Scientist: The target is the mannose-type phosphotransferase system protein IIB from Desulfuromonadales: MSVVLARVDNRLIHGQVLEAWIPSTKANCLVVANNKIADEGLHKRLMAAAVPRGIQVVIESVEDSARFVSSPDNDALRVLVLFASPDDALHAYRSGLHFPQLNLGNLHRPQGLHQLGCTVTLDRDDVENLEKLESEGVEIVLQCIPSDRQLGWRAVLKDK

The starting minibinder is: NDDEERRYAVRYLQRALLELYDRAFDIMESSGGDEEAREEMREIKKEMERLVEEIEELKKQLQ

In silico complex, binder last:
């Protein structure tokens, strides 16, 4: 199984971002690893409808997503995986869903804020979870769209 | 041609669906449940369901 992008975005399906990242990574499978949405049939149907044609959509719990991605039966897939939080990414990683890099797209956007770009703010739990992923060997970067330069995640800490 | 028009329509409806999804998310984060917010949420959910049905029908026609 090849994970071509692992990304945190707190709204998961952020259309402008998905339309840029899916083509640039040549992903053919979108995995939404989320325990809450996995149990909401209508929400899953809405997300599946929003995903471009020709992309396999998997919306499951964090653990079931990890099982799917790590299965040898799925080795030919090019997977873009989405998490709502660093906690979910760490959980998936420890459940066997491995990725060399985690992309932070949108996290803890201010309430009611409408932005064209991406916003990343980190609370204490986020920092702890990202440090744990980093200690496991995962590089953590900021990159909103493919044309942006990648920044190391600690840049967010210095700007505060 | 008809398939190209259907593909364009699907992309247009998908973008509209995502805009409504974002609006629903904004309402849940900021409003706290007053009657105007609840009525707007009901209208948004109804329209999202309509868009999902239309998208699914067009996708079937593009087999």
């Amino acid at each position: 199984m090849s994970v071509v992008l692992a990304r945190v975005d707190n709204r998961l399906i952020h259309g402008q971002v998905l339309e840029a990242w899916i083509p640039s990574t040549k992903a053919n499978c979108l995995v939404v690893a989320n325990n809450k949405i996995a149990d909401e049939g209508l929400h899953k149907r809405l997300m599946a409808a929003a995903v471009p044609r020709g992309i396999q959509v998997v919306i499951e719990s964090v653990e079931d997503s990890a099982r799917f991605v790590s299965s040898p039966d799925n080795d030919a897939l090019r997977v873009l995986v989405l998490f709502a939080s660093p906690d979910d990414a760490l959980h998936a990683y420890r459940s066997g869903l491995h990725f060399p890099q985690l992309n932070l797209g949108n996290l803890h956007r201010p309430q009611g804020l409408h932005q064209l770009g991406c916003t990343v703010t980190l609370d204490r739990d986020d920092v702890e979870n990202l440090e744990k992923l980093e200690s496991e060997g995962v590089e953590i970067v900021l990159q909103c769209i493919p044309s942006d330069r990648q920044l190391g995640w600690r840049a967010v800490l210095k700007d505060k | 041609n008809d398939d190209e028009e259907r593909r364009y329509a699907v992309r247009y409806l998908q973008r509209a669906l995502l805009e409504l999804y974002d609006r629903a998310f904004d309402i849940m984060e900021s409003s706290g449940g007053d009657e105007e917010a609840r009525e707007e949420m009901r209208e948004i959910k109804k329209e999202m369901e309509r868009l999902v049905e239309e998208i699914e029908e067009l996708k079937k026609q593009l087999q």

Colleague: All structures and binding outcomes here are computed predictions, not measurements.

Scientist: The first mutant combines Arg15Ala, Phe25Met and Asp26Asn in helix 1 with Glu56Ala in helix 2. Arg15, Asp26 and Glu56 form salt bridges with target Glu19, Arg11 and Arg45, respectively. Asp26 also hydrogen-bonds to target His114, and Phe25 rests against target Arg11. Is this bad news for binding?

Colleague: Yes, predicted binding suffers greatly. Met25 and Asn26 still contact target Arg11, but the alanines lose their partners. The missing salt bridges probably contribute, though no single mutation can be blamed.

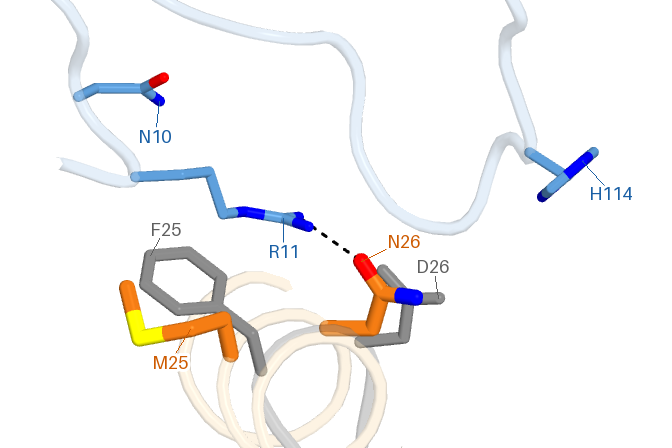
Asp26Asn and Phe25Met near target Arg11 and His114, with old side chains gray, new ones orange and target residues blue. Only one of the repeated predictions is pictured each time, with dashes for its possible hydrogen bonds; the text counts only contacts that most of the models share.

Scientist: In helix 1, Gln14 hydrogen-bonds to the backbone of target Ala49 and Val51 and touches Ala50. Glu29 pairs with target Arg11 and contacts Gln111. How does Gln14Phe with Glu29Asp compare with the start?

Colleague: It probably underperforms by a wide margin, and no reliable binding arrangement emerges. Phenylalanine's side chain cannot make glutamine's hydrogen bonds, which may be the cause.

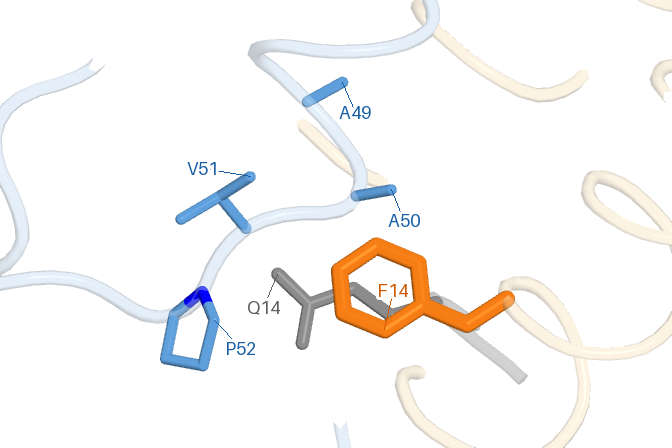
Gln14Phe beside target Ala49, Ala50 and Val51.

Scientist: What happens to binding with Arg7Glu and Val52Glu? Arg7, in helix 1, sits near the like-charged target Arg53. Val52, in helix 2, lies against target Arg45, Leu46 and Ala49.

Colleague: Binding is predicted to deteriorate sharply, and the binder's placement becomes uncertain. Burying a charge at position 52 may cost more than any relief of repulsion at position 7 repays.

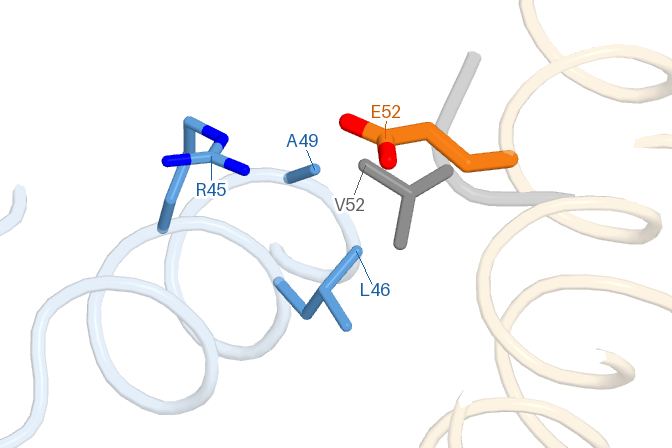
Val52Glu beside target Arg45, Leu46 and Ala49.

Scientist: Tyr21 hydrogen-bonds to target His43 and touches Leu46, while Lys59 hydrogen-bonds to the backbone of target Ala49. What impact do Tyr21Val and Lys59Ala have, together with Phe25Glu and Val52Glu at those earlier packing sites?

Colleague: Predicted binding strength decreases greatly, with no dependable complex. Removing aromatic bulk while adding charges plausibly disrupts packing along both helices.

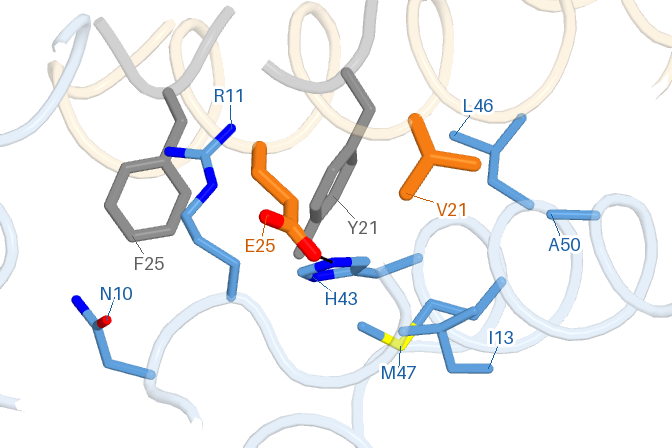
Tyr21Val and Phe25Glu near target Arg11, His43 and Leu46.

Scientist: What happens to affinity with Phe25Ala alone, removing the ring beside target Arg11?

Colleague: Predicted affinity holds steady. Alanine still touches that arginine, so the ring seems dispensable. The start remains the best design so far.

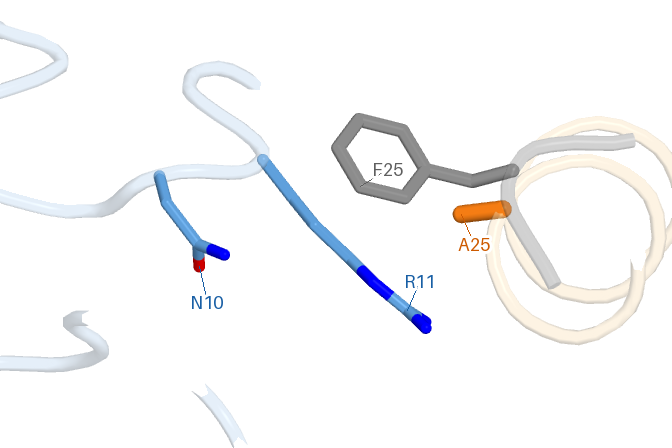
Phe25Ala beside target Asn10 and Arg11.

Scientist: Is Glu29Asp alone bad news, given Glu29's contacts with target Arg11 and Gln111?

Colleague: No, the prediction is neutral, and the mutation is not kept. The shorter acid retains the salt bridge and still touches target Gln111, although their hydrogen bond goes. This points to Gln14Phe as the likelier cause of the earlier loss.

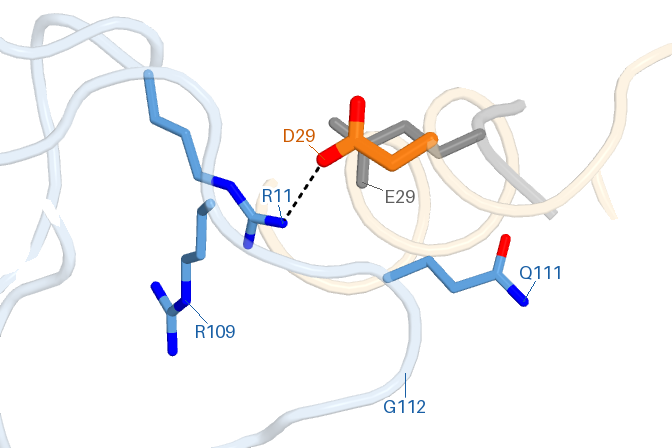
Glu29Asp near target Arg11 and Gln111.

Scientist: How does a mutant with Gln14Glu, Asp26Arg, Glu49Lys and Ile55Trp compare? Gln14 holds the target backbone and Asp26 pairs with target Arg11. In helix 2, Glu49 touches target Leu42, and Ile55 touches target Ala49.

Colleague: It probably falls far short of the start, and its docking is unresolved. Arg26 could repel target Arg11, Glu14 lacks the amide that donates hydrogen bonds, and tryptophan may be too bulky. These effects cannot be separated.

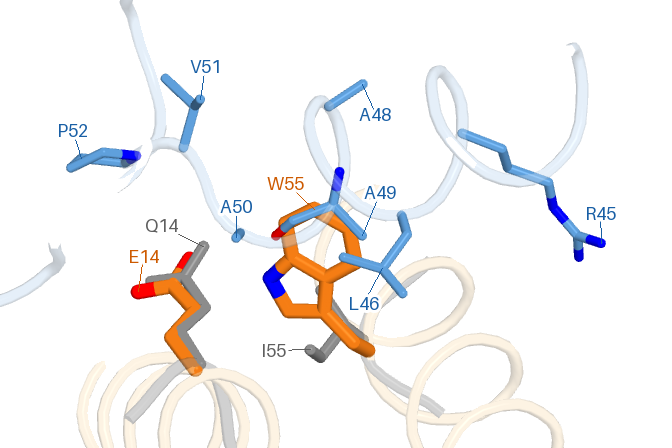
Gln14Glu and Ile55Trp laid onto the earlier design's pose, near target Ala49, Ala50 and Val51.

Scientist: What happens to binding with Arg7Ala, Leu17Tyr, Asp26Gln and Val52Gln? Leu17, in helix 1, nestles against target Leu46, Ala49 and Ala50. The others face target Arg53, Arg11 and the Leu46 patch, respectively.

Colleague: Modelled binding deteriorates severely, leaving no trustworthy arrangement. Larger, more polar residues at 17 and 52 may fit that nonpolar patch poorly, and Gln26 cannot form a salt bridge.

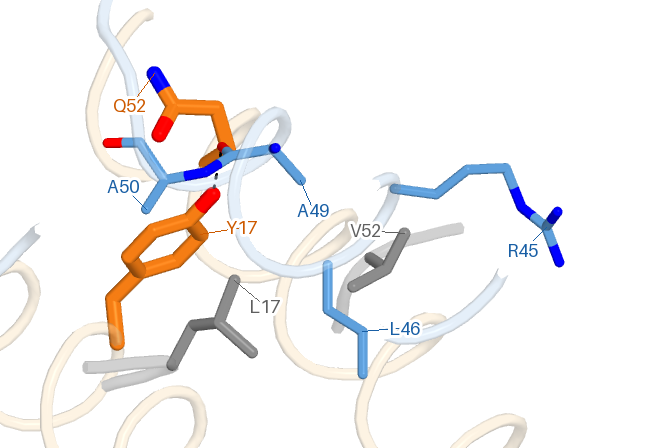
Leu17Tyr and Val52Gln near target Leu46, Ala49 and Ala50.

Scientist: What is the impact of Tyr21Phe with Met41Leu? Tyr21 contacts target His43 and Leu46 from helix 1, while Met41, in helix 2, has no steady target partner.

Colleague: Predicted binding strength increases, making this the best design so far. Phe21 gives up target His43 and lies against Leu46, Met47 and Ala50, a nonpolar surface that plausibly prefers a ring without a hydroxyl. Leu41 stays off the interface but could contribute indirectly. Elsewhere, binder Leu18 gains contact with target His14, while Leu17 leaves target Leu46, and the binder's Glu29 salt bridge and Lys59 hydrogen bond disappear.

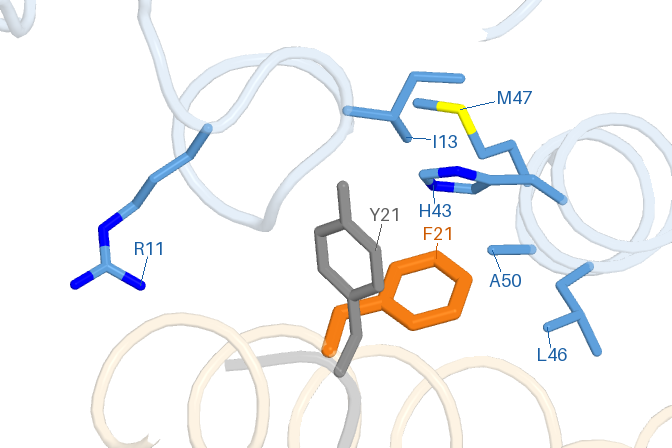
Tyr21Phe among target His43, Leu46, Met47 and Ala50.

Scientist: In that design, Glu29 has no steady partner and Glu49 touches target Leu42. How does adding Glu29Asp and Glu49Asp compare?

Colleague: It probably underperforms. Asp29 meets target Arg109, but Asp49 loses target Leu42 and only grazes Leu46. Since Glu29Asp was neutral earlier, lost packing at 49 is the likelier explanation.

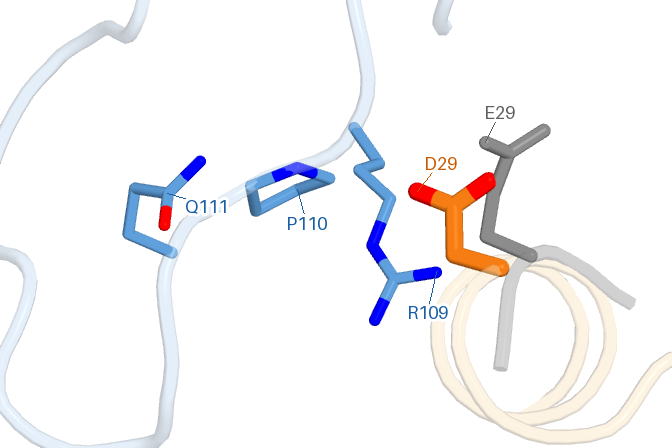
Glu29Asp near target Arg109, Pro110 and Gln111.

Scientist: What happens to binding with Gln14Trp, Leu17Phe, Asp26Tyr and Leu62Tyr? Gln14 and Leu17 meet the target around Ala49 and Ala50, Asp26 pairs with target Arg11, and loop residue Leu62 brushes target Arg53.

Colleague: Binding is expected to deteriorate greatly, and the binder finds no convincing position. Large rings may crowd the target's alanines, while Gln14's hydrogen bonds and Asp26's charge are sacrificed.

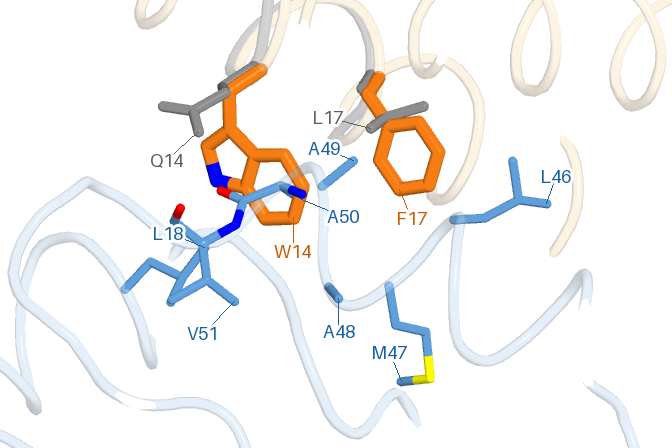
Gln14Trp and Leu17Phe laid onto the earlier design's pose, near target Ala49, Ala50 and Val51.

Scientist: What impact do Arg15Lys, Phe25Tyr, Glu53Arg and Glu56Leu have? Arg15 pairs with target Glu19, and Phe25 touches target Asn10 and Arg11. Glu56 pairs with target Arg45, which Glu53 only skims.

Colleague: Computed binding strength decreases. Tyr25 hydrogen-bonds to the backbone of target Arg11, and Glu29 regains its salt bridge. However, Lys15 hardly reaches target Glu19, and Arg53 and Leu56 on the binder have no steady partners. Lost salt bridges at 15 and 56, with reduced packing by Phe21 and Val52, may outweigh the gains.

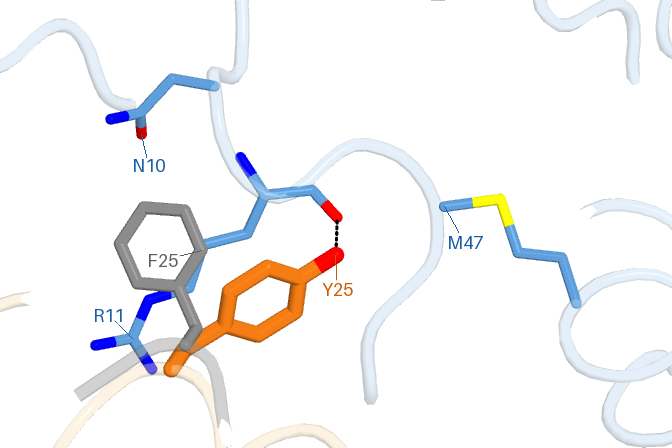
Phe25Tyr near target Asn10, Arg11 and Met47.

Scientist: What happens to affinity with only Glu53Arg, at that glancing contact with target Arg45?

Colleague: Predicted affinity holds steady, so the mutation is left behind. The new arginine makes no lasting contact, suggesting that the previous loss came mainly from the other mutations.

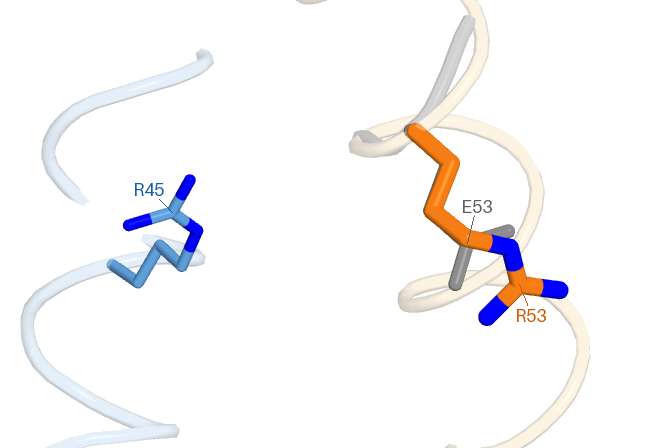
Glu53Arg near target Arg45.

Scientist: Is Glu49Ile bad news, where the glutamate leans on target Leu42?

Colleague: No, good news: predicted binding rises, and Ile49 joins the best design so far. It touches the same leucine, and a branched hydrocarbon probably suits that neighbor better than an acid does. That also fits the loss in the mutant carrying Asp49.

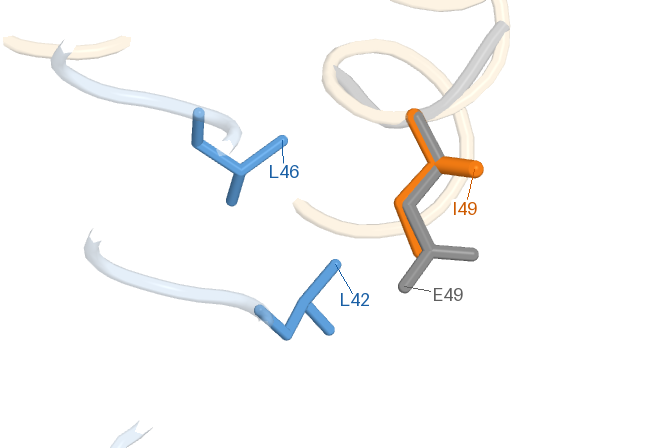
Glu49Ile beside target Leu42 and Leu46.

Scientist: How does adding Leu18Val, Glu19Arg, Phe25Gly and Val52Ala compare? Binder Leu18 touches the target's His14, Leu18 and Ala50, while binder Glu19 has no steady partner. Phe25 meets target Asn10 and Arg11, and Val52 meets target Arg45, Leu46 and Ala49.

Colleague: It probably outperforms the best design so far, and all four mutations carry forward. Val18, Gly25 and Ala52 make only light contact, and Arg19 has no steady partner. Binder Arg11 now reaches target Pro52, Asp22 hydrogen-bonds to the backbone of target Gly15, and Glu29 pairs with target Arg11. The salt bridges of binder Arg15 and Asp22 go, as does Phe21's contact with target Ala50. Smaller side chains may let the helices settle differently, but the contacts don't clearly explain the gain.

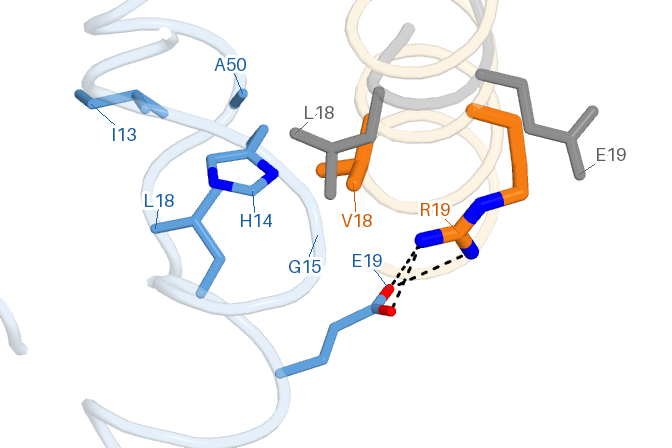
Leu18Val and Glu19Arg near the target's His14, Gly15, Leu18 and Glu19.

Scientist: What happens to binding with Arg11Gln and Glu29Asp? Binder Arg11 rests on target Pro52, and Glu29 pairs with the target's own Arg11.

Colleague: Binding is predicted to stay level, and neither is kept. Gln11 loses the proline, Asp29 preserves the salt bridge, and Gly25's backbone gains a hydrogen bond to target Arg11. The proline contact seems dispensable, or its loss is offset.

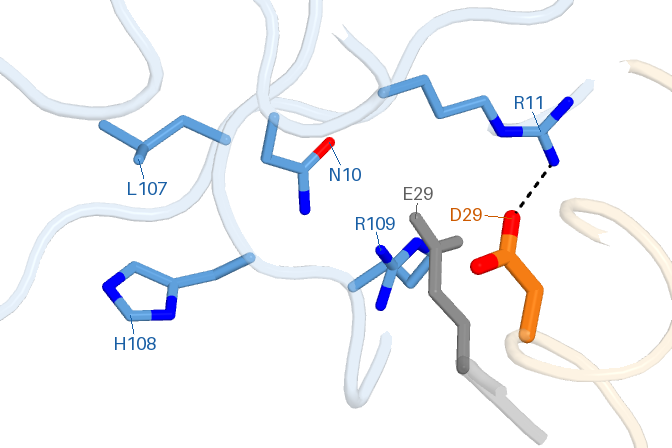
Glu29Asp near target Arg11, His108 and Arg109.

Scientist: What is the impact of Val18Glu with Gln63Lys? Val18 lightly touches the target's His14, Gly15, Leu18, Glu19 and Ala50. Gln63, at the binder's end, has no steady contact.

Colleague: Predicted binding strength decreases sharply. Glu18 presses against target Leu18 and sits close to target Glu19, so repulsion between acids is a likely cause. Lys63 grazes target Arg53, which binder Leu62 now rests against, and binder Arg11 loses target Pro52.

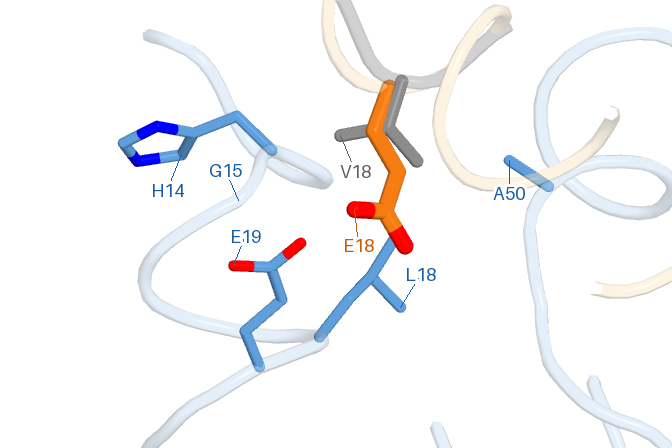
Val18Glu near the target's His14, Leu18 and Glu19.

Scientist: Which design is best overall?

Colleague: The one carrying Leu18Val, Glu19Arg, Tyr21Phe, Phe25Gly, Met41Leu, Glu49Ile and Val52Ala. It is predicted to bind far better than the start, with a confidently modelled interface: NDDEERRYAVRYLQRALVRLFDRAGDIMESSGGDEEAREELREIKKEMIRLAEEIEELKKQLQ

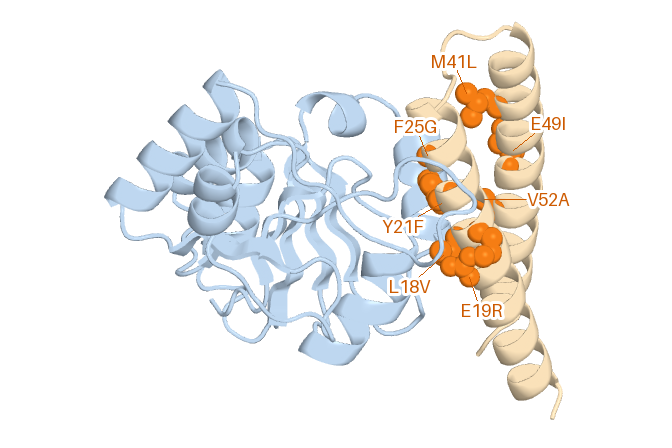
The final complex, with the target pale blue, the binder pale orange and side chains that differ from the start as orange spheres.

Scientist: What does this target want from a binder?

Colleague: The predictions favor nonpolar side chains along the target helix from Leu42 to Ala50. Binder Leu17 covers target Ala49 and Ala50, Phe21 covers target Leu46 and Met47, Met48 meets target Leu46, and Ile49 meets target Leu42. Only the gain from Ile49 is shown in isolation.

Around that patch, they favor an amide at binder position 14 for the backbone of target Ala49 and Val51, acids at 26 and 29 for target Arg11, and an acid at 56 for target Arg45. Binder Glu53 also pairs with that arginine in the final design, though it was replaceable earlier. Position 25 needs no ring, and smaller residues at 18, 25 and 52 work together.

The predictions disfavor an acid at 18, aromatic bulk at 14 or 17, polar or charged residues at 52, and loss of the acid at 26. Each of those warnings is an inference from mutants carrying several mutations at once.